Designing a nanobody against a Pseudomonas virulence factor

The target is a quorum-sensing-regulated virulence factor from Pseudomonas weihenstephanensis, possibly one domain of the full protein.

Target sequence: MLRTIIPTVALMLALPLGAQAASLAEFNLEKNLKKTAEKSSQGTPRLMSSGLTDNGFSAEGRVLTNHLVAPQALALDILKNKEAAASVLGRGVCSNKEFRTLLANGAIVRLDIKDDQNNITILSQEIVADNCRPKK

The binder is a 116-residue nanobody, with three variable loops (CDR1, CDR2 and CDR3) on a supporting framework.

Starting sequence: EVQLVESGGGLVQAGGSLRLSCAASGSIENVFGMGWYRQAPGKQRVVVASILFLGGKRYSNSVKGRFTISRDNAKNTVYLQMNSLKPEDTAVYYCWLDRNLYEEYWGQGTQVTVSS

The two are predicted to dock like this:
């Protein structure tokens, strides 16, 4: 089965103008996310005032991931209250001007929190632009 | 953005008590974290106590059992009750607040001096 939705150089030449503009916008976003991840990872690992450790950012496609480590006590609180933790973190991403700009351009912002004892992911939350719209 | 103003510092004898206050210029509900750091003369700024976004309270080992952190959301104020004060508690105490994980604010500090 040939997948007709996978873009190639030849397929891009056959695309409508709107599709070429969207593909260029995706390329620029992915390039910007890689630069953002490199810049934001300088000085990491960094212990934050909250006690989380910031292990830096990575970018894959349109996904920008912040890798975080929680000490045991905070990890247990998060596991006990995952929905509340996800809500607070989502509002945090949505209130950040740089993240809002990236989201508006089609980025996905992921927060990936691991515990410090077992290196196990305790919360992985993705935020997209629609998640930041005011509720009516 | 957020301004933080500490108060309640001063001179106190060993064994005494003080209550520090930190008034925020905006809501302290739904912040990622808030609390207190201190810096003794010639030392680095170190954590004293914090309240994290899920309500968990953390204390450094040197103040556990003597200090209590609390907050009053209606007054946008964070408190540090300091009991059984010791000369080694002498420092400038700084209020901090992290609004959204990526947005930290600090007060100007209030001096606490514990005489022996």
């Amino acid at each position: 089965m040939l997948r007709t939705i996978i873009p190639t150089v030849a397929l891009m030449l056959a695309l409508p103008l709107g599709a070429q503009a969207a593909s260029l916008a995706e390329f620029n976003l992915e390039k910007n996310l890689k630069k953002t991840a490199e810049k934001s990872s300088q000085g990491t690992p960094r212990l934050m005032s909250s006690g989380l450790t910031d292990n830096g950012f990575s970018a894959e496609g349109r996904v920008l991931t912040n890798h975080l480590v929680a000490p045991q006590a905070l990890a247990l609180d998060i596991l006990k209250n995952k929905e509340a933790a996800a809500s607070v973190l989502g509002r945090g991403v949505c209130s950040n001007k740089e993240f809002r700009t990236l989201l508006a351009n089609g980025a996905i912002v992921r927060l990936d929190i691991k515990d410090d004892q077992n290196n196990i992911t305790i919360l992985s939350q993705e935020i997209v632009a629609d998640n930041c719209r005011p509720k009516k | 953005e957020v301004q933080l103003v500490e108060s309640g510092g001063g001179l106190v004898q060993a064994g005494g008590s003080l209550r520090l206050s930190c008034a925020a210029s905006g809501s302290i509900e739904n912040v990622f974290g808030m609390g207190w750091y201190r810096q003794a003369p010639g030392k680095q700024r170190v954590v004293v106590a914090s309240i994290l976004f899920l309500g968990g309270k953390r204390y450094s080992n040197s103040v556990k059992g003597r200090f209590t952190i609390s907050r009053d959301n209606a007054k946008n104020t964070v408190y540090l009750q300091m009991n059984s004060l010791k000369p080694e508690d002498t420092a400038v105490y700084y209020c901090w607040l992290d609004r959204n994980l990526y947005e930290e604010y600090w007060g100007q500090g209030t001096q606490v001096t514990v005489s022996s």

The target's site combines helical residues, including L74, D77, V88, L89 and F99, with strand residues such as M48, F57, N66 and L111, and a loop carrying S49 and S50. Numbering is sequential along each chain and follows no antibody scheme. All structures and binding outcomes here come from computation, and none has been measured. Each variant makes swaps in the reference, the best design so far, and is compared with it.

What does K57T do? The binder's K57, in CDR2, has no stable contact with the target.

Result: The swap is predicted to be neutral, so the starting design remains the reference. Threonine makes no stable contact either, which probably explains the indifference. Elsewhere, the binder's N30 loses its hydrogen bond to target R91.

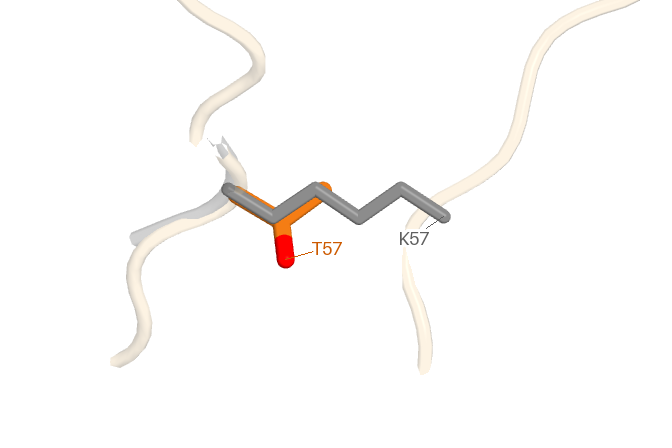
K57T, with no target residue near enough to draw; close-ups show old side chains in gray, new ones in orange and target residues in blue. Each close-up shows one of several predicted models, with close polar atoms joined by dashes; the description keeps to bonds found in a majority of the models.

How does Y102N fare? In CDR3, Y102 rests against the target's F57, N66 and F99 and hydrogen-bonds to N66.

Result: This variant is predicted to bind far more weakly and is dropped. Asparagine only grazes target M48. It can form hydrogen bonds, but likely lacks the reach and broad ring that let tyrosine meet both the phenylalanines and N66.

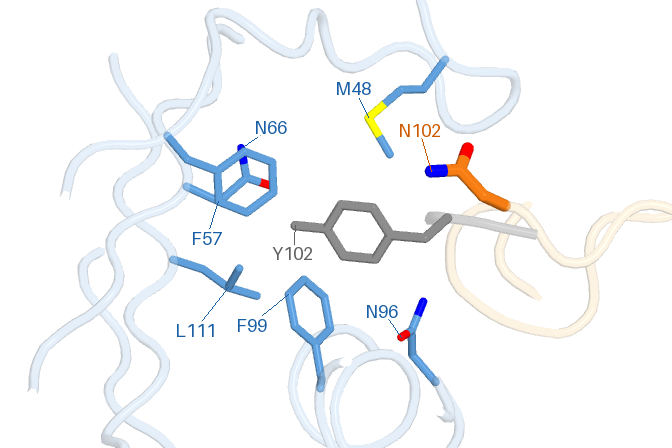
Y102N beside target F57, N66 and F99.

What about N30E+R58P+Y102S? In CDR1, N30 touches and hydrogen-bonds to target R91. In CDR2, R58 forms a salt bridge with target D77 and a hydrogen bond to the backbone of A73. Y102 sits against target F57, N66 and F99.

Result: The combination is predicted to be strongly deleterious and is discarded. No reliable binding arrangement emerges, so the new contacts are unknown. Losing the tyrosine is a plausible cause, though the swaps cannot be separated.

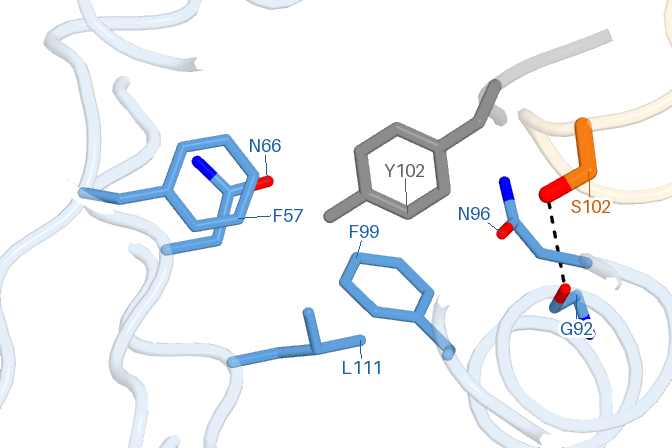
Y102S near target F57, N66 and F99.

What happens with F32Y+F53P+Y102M? F32, in CDR1, touches the target's S50, L52 and L89. F53, in CDR2, lies on target A85 and V88, while Y102 holds its hydrogen bond to target N66.

Result: Weaker binding is predicted, and the reference stands. Y32 hydrogen-bonds to the backbone of target L89, and P53 touches target L74 and L89. M102 still reaches both phenylalanines but loses the N66 bond, one of several possible costs.

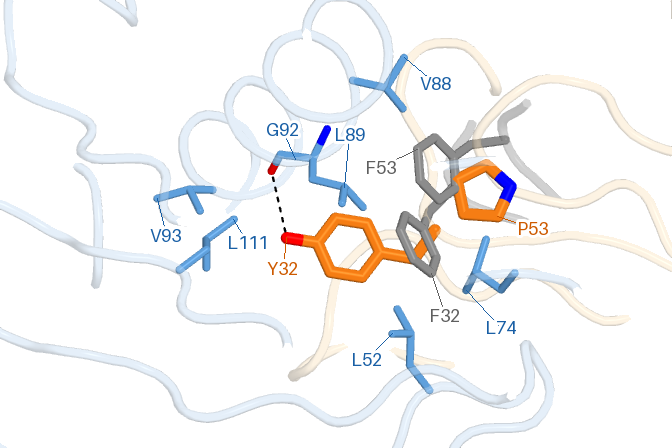
F32Y and F53P among target L52, L74, V88 and L89.

How does N30Y compare? The reference's N30 contacts only R91 on the target.

Result: The variant is predicted to bind about as tightly and is not adopted. Y30 hydrogen-bonds to R91 through its own backbone, which any side chain could allow. That suggests asparagine is not essential here.

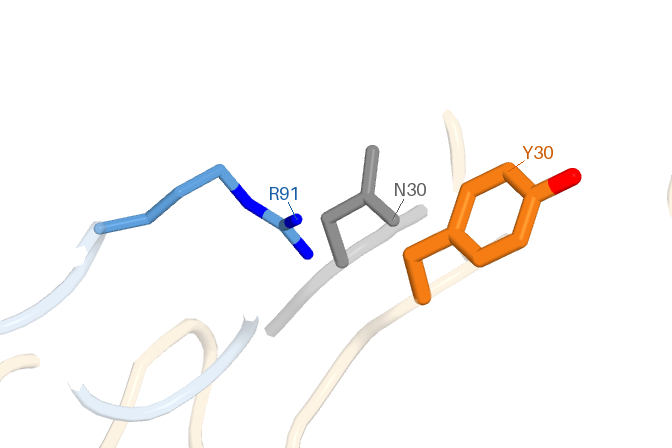
N30Y next to target R91.

What follows from F53S+N100R+Y102M? F53 covers target A85 and V88, and Y102 meets target F57, N66 and F99. In CDR3, N100 touches target G92 and hydrogen-bonds to S95.

Result: Predicted binding is much weaker, so none of these swaps is kept. The binder shifts on the target, and S53 has no lasting contact. R100 bonds to the backbone of target G92 and S95, while M102 moves to target M48, L52, D54 and L68. Removing both aromatic rings may let the binder slip.

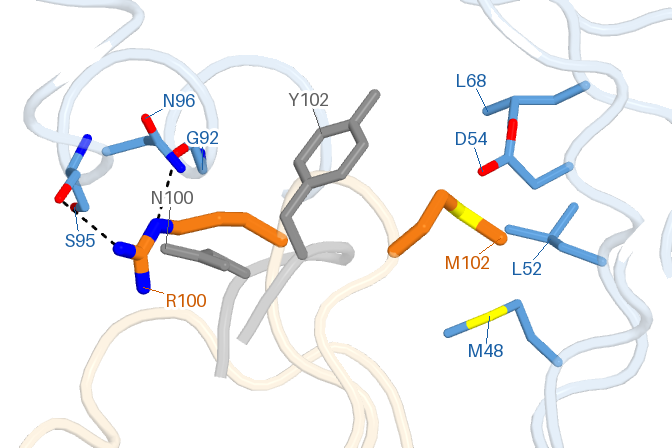
Y102M and N100R with target M48, L52, L68, G92 and S95.

What does L52F+R58Y bring? The binder's L52, in CDR2, touches target S50 and L74. R58 contacts target A73 and pairs its charge with D77.

Result: The pair is predicted to bind more tightly and becomes the reference. F52 lies against target A73 and L74, while Y58 only brushes A73. The binder's F32 and F53 now reach L74 too, and the backbone of binder residues 54 to 56 hydrogen-bonds to D77. Better hydrophobic cover and these bonds may outweigh the lost salt bridge, but neither swap can be credited alone.

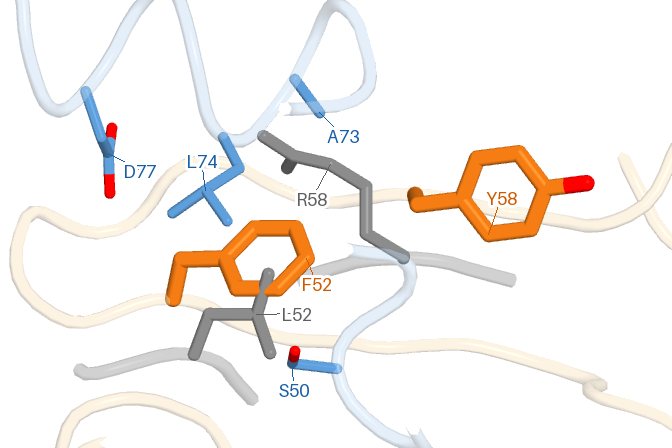
L52F and R58Y by target S50, A73, L74 and D77.

How does F52R+L54N+G55L turn out? F52 covers target A73 and L74. Also in CDR2, L54 lies along target D77, K80, N81 and A84, and both L54 and G55 bond to D77 through their backbones.

Result: The model predicts far weaker binding, leaving the reference unchanged. R52 gains a salt bridge with D77, but N54 has no stable contact and L55 scarcely reaches target N81. The backbone bonds from binder residues 54 to 56 disappear, and the charge pair apparently cannot replace the loop's close fit.

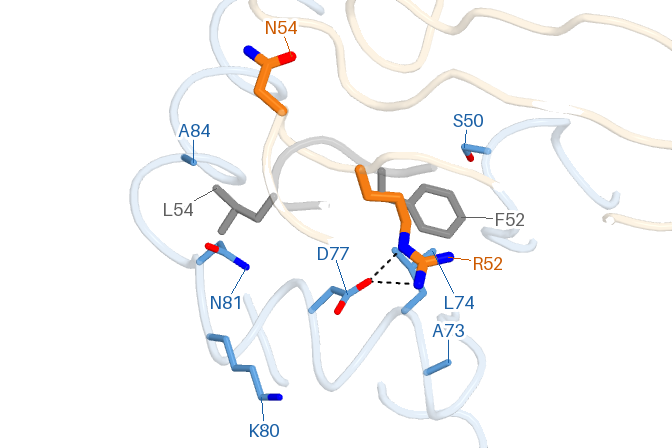
F52R and L54N near target L74, D77, K80 and N81.

What about L54M alone? L54 touches target D77, K80, N81 and A84, and its backbone bonds to D77 and K80.

Result: This swap is predicted to be beneficial and joins the reference. M54 keeps the D77 bond and still touches D77, K80 and N81. The binder's F53 gains a backbone bond to D77 as G55 loses one. Unbranched, flexible methionine may help the loop settle, though the contacts show no clear net gain.

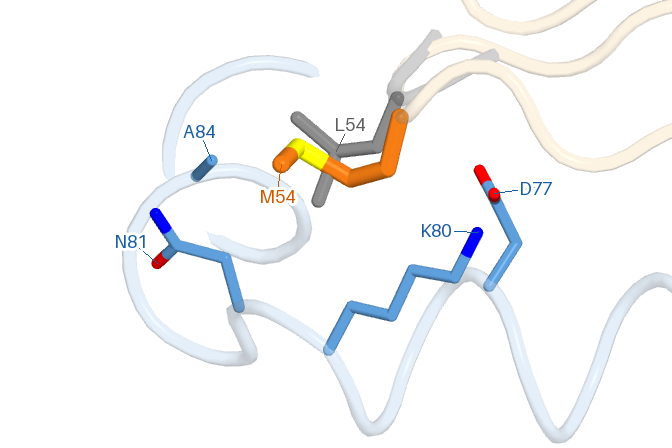
L54M alongside target D77, K80, N81 and A84.

What does N100F do? In the current reference, N100 rests on target V88 and G92.

Result: The variant is predicted to bind more weakly and is set aside. F100 contacts target L89 and L111 instead, while the binder's F32 loses target V88 and F53 loses A84. The ring finds hydrophobic partners, but its bulk may disturb the fit along the helix.

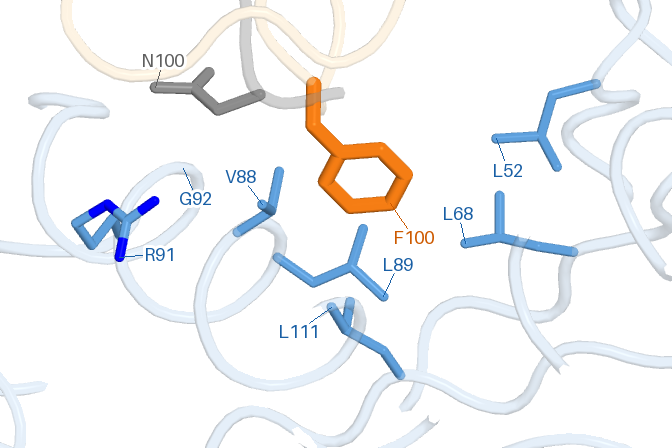
N100F among target V88, L89, G92 and L111.

How does F32W fare? F32 now touches the target's S50, L52, L74, V88 and L89.

Result: Tryptophan is predicted to be deleterious, so F32 stays. W32 keeps those partners, adds target I78 and A85, and hydrogen-bonds to the backbone of S50. However, the binder's framework residue Y37 loses its bond to the backbone of target S49. The larger ring may gain contacts at its neighbors' expense.

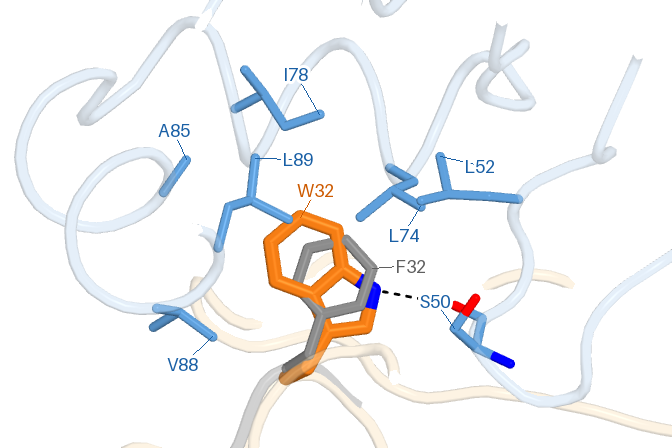
F32W with target S50, L52, L74, I78, V88 and L89.

What happens with F53Y+M54F+N100Y? F53 touches target I78, A84 and A85, and M54 touches D77, K80 and N81, with both backbones bonded to D77. N100 lies on target V88 and G92.

Result: Much weaker binding is expected, and the variant is dropped. Y53 touches only target V88, F54 spans D77, N81, A84 and A85, and Y100 meets R91, G92 and S95. Both backbone bonds to D77 are lost, suggesting that the combined bulk unseats CDR2.

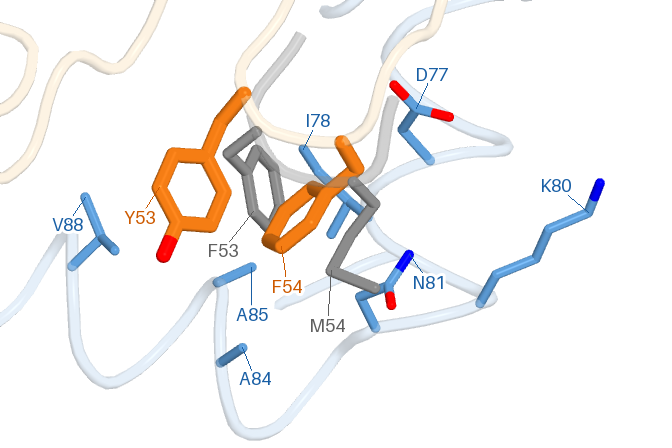
M54F and F53Y near target D77, I78, N81, A85 and V88.

What about D98Y+N100E? D98, in CDR3, only skims target S49 and S50, while N100 sits against target V88 and G92.

Result: Together these are predicted to be strongly deleterious, and neither is kept. Y98 rests on target S50, and E100 hydrogen-bonds to S95 but gives up V88 and G92. The binder's F32 loses target S50 and L52, so the new ring may be competing for space. The added charge at position 100 could also contribute.

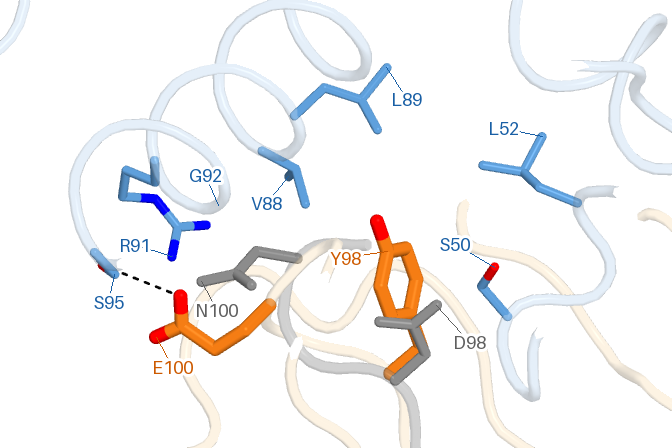
N100E and D98Y by target S50, V88, G92 and S95.

How does N30G+F32L+E103K compare? N30 bonds through its backbone to target R91, and F32 contacts the target's S50, L52, L74, V88 and L89. E103, in CDR3, is only just in reach of target S95.

Result: The variant is predicted to bind more tightly and takes over as the reference. G30 grazes target V88 and R91, L32 keeps V88 and L89, and K103 has no stable contact. The binder's F52 gains target S50, and F53 gains L74 and D77. A slimmer CDR1 may make room for CDR2, although no swap is tested alone.

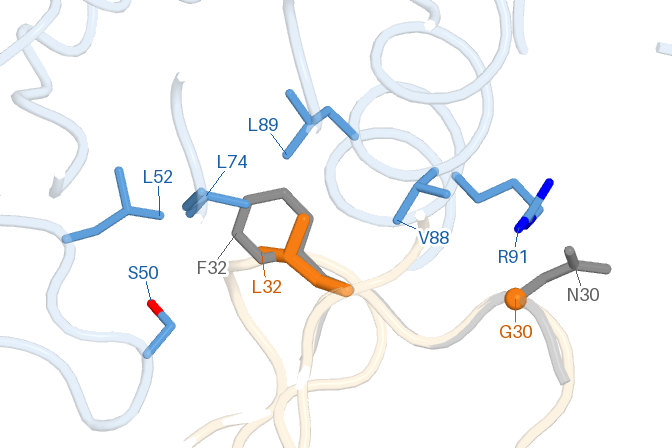
F32L and N30G near target V88, L89 and R91.

What does M54R+G56R+Y102I do? M54 touches target D77 and N81, and both M54 and its CDR2 neighbor G56 make backbone bonds to D77. Y102 hydrogen-bonds to target N66 and rests on F99 and L111.

Result: Predicted binding falls sharply, and the reference holds. R54 keeps methionine's contacts. R56 touches target A73, L76 and D77, but loses the backbone bond and brings positive charge close to K80. I102 hardly reaches target N96 and F99. Repulsion and the missing tyrosine could both matter.

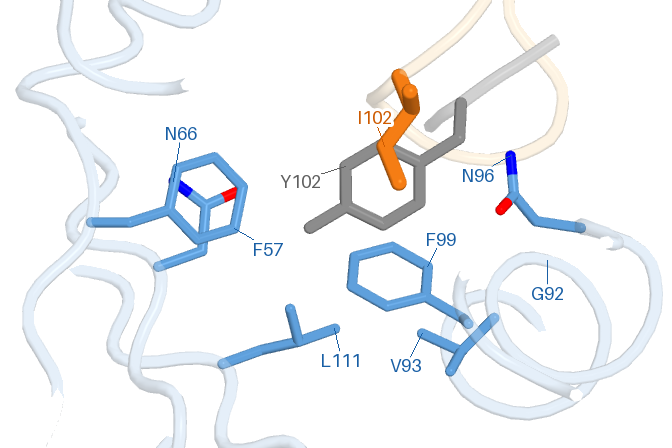
Y102I beside target F57, N66, N96 and F99.

The best design overall carries N30G+F32L+L52F+L54M+R58Y+E103K. It is predicted to bind far more tightly than the starting nanobody, and its interface is modelled with confidence.

Final sequence: EVQLVESGGGLVQAGGSLRLSCAASGSIEGVLGMGWYRQAPGKQRVVVASIFFMGGKYYSNSVKGRFTISRDNAKNTVYLQMNSLKPEDTAVYYCWLDRNLYKEYWGQGTQVTVSS

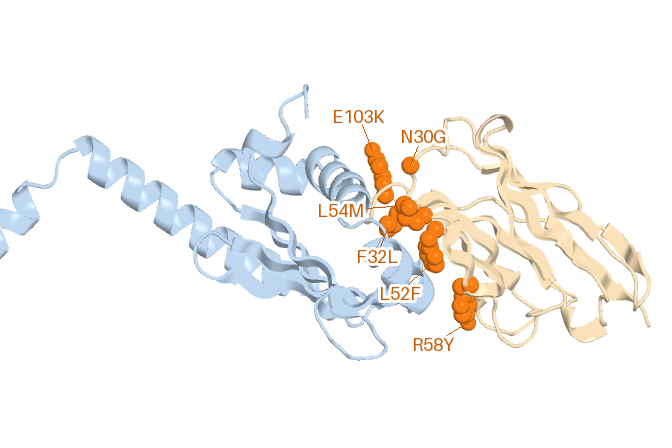
The whole final complex, with the target in pale blue, the binder in pale orange and side chains that differ from the start as orange spheres.

For this target, the predictions favor hydrophobic side chains in CDR2 and backbone hydrogen bonds to D77. The binder's F52 and F53 cover target L74 and its neighbors, flexible M54 lies along D77 and N81, and G55 and G56 bring their backbones close. A salt bridge to D77 appears dispensable.

In CDR3, the predictions favor tyrosine at 102, pairing a ring against target F99 and L111 with a hydrogen bond to N66. Every variant replacing it is predicted to bind more weakly, though only Y102N isolates the position. The binder's L101 adds hydrophobic contact with target M48, L68, L89 and L111. Binder residues Y37, W96, E104 and W106 gather around target S49, but no swap tests these or L101.

Modest size is favored facing target V88, L89 and G92, with leucine at binder position 32 and asparagine at 100. Binder positions 30 and 57 appear more tolerant. The predictions argue against extra bulk at 32 or 100, losing the ring at 102, and combinations that strip away the backbone bonds to target D77 or place positive charge beside K80.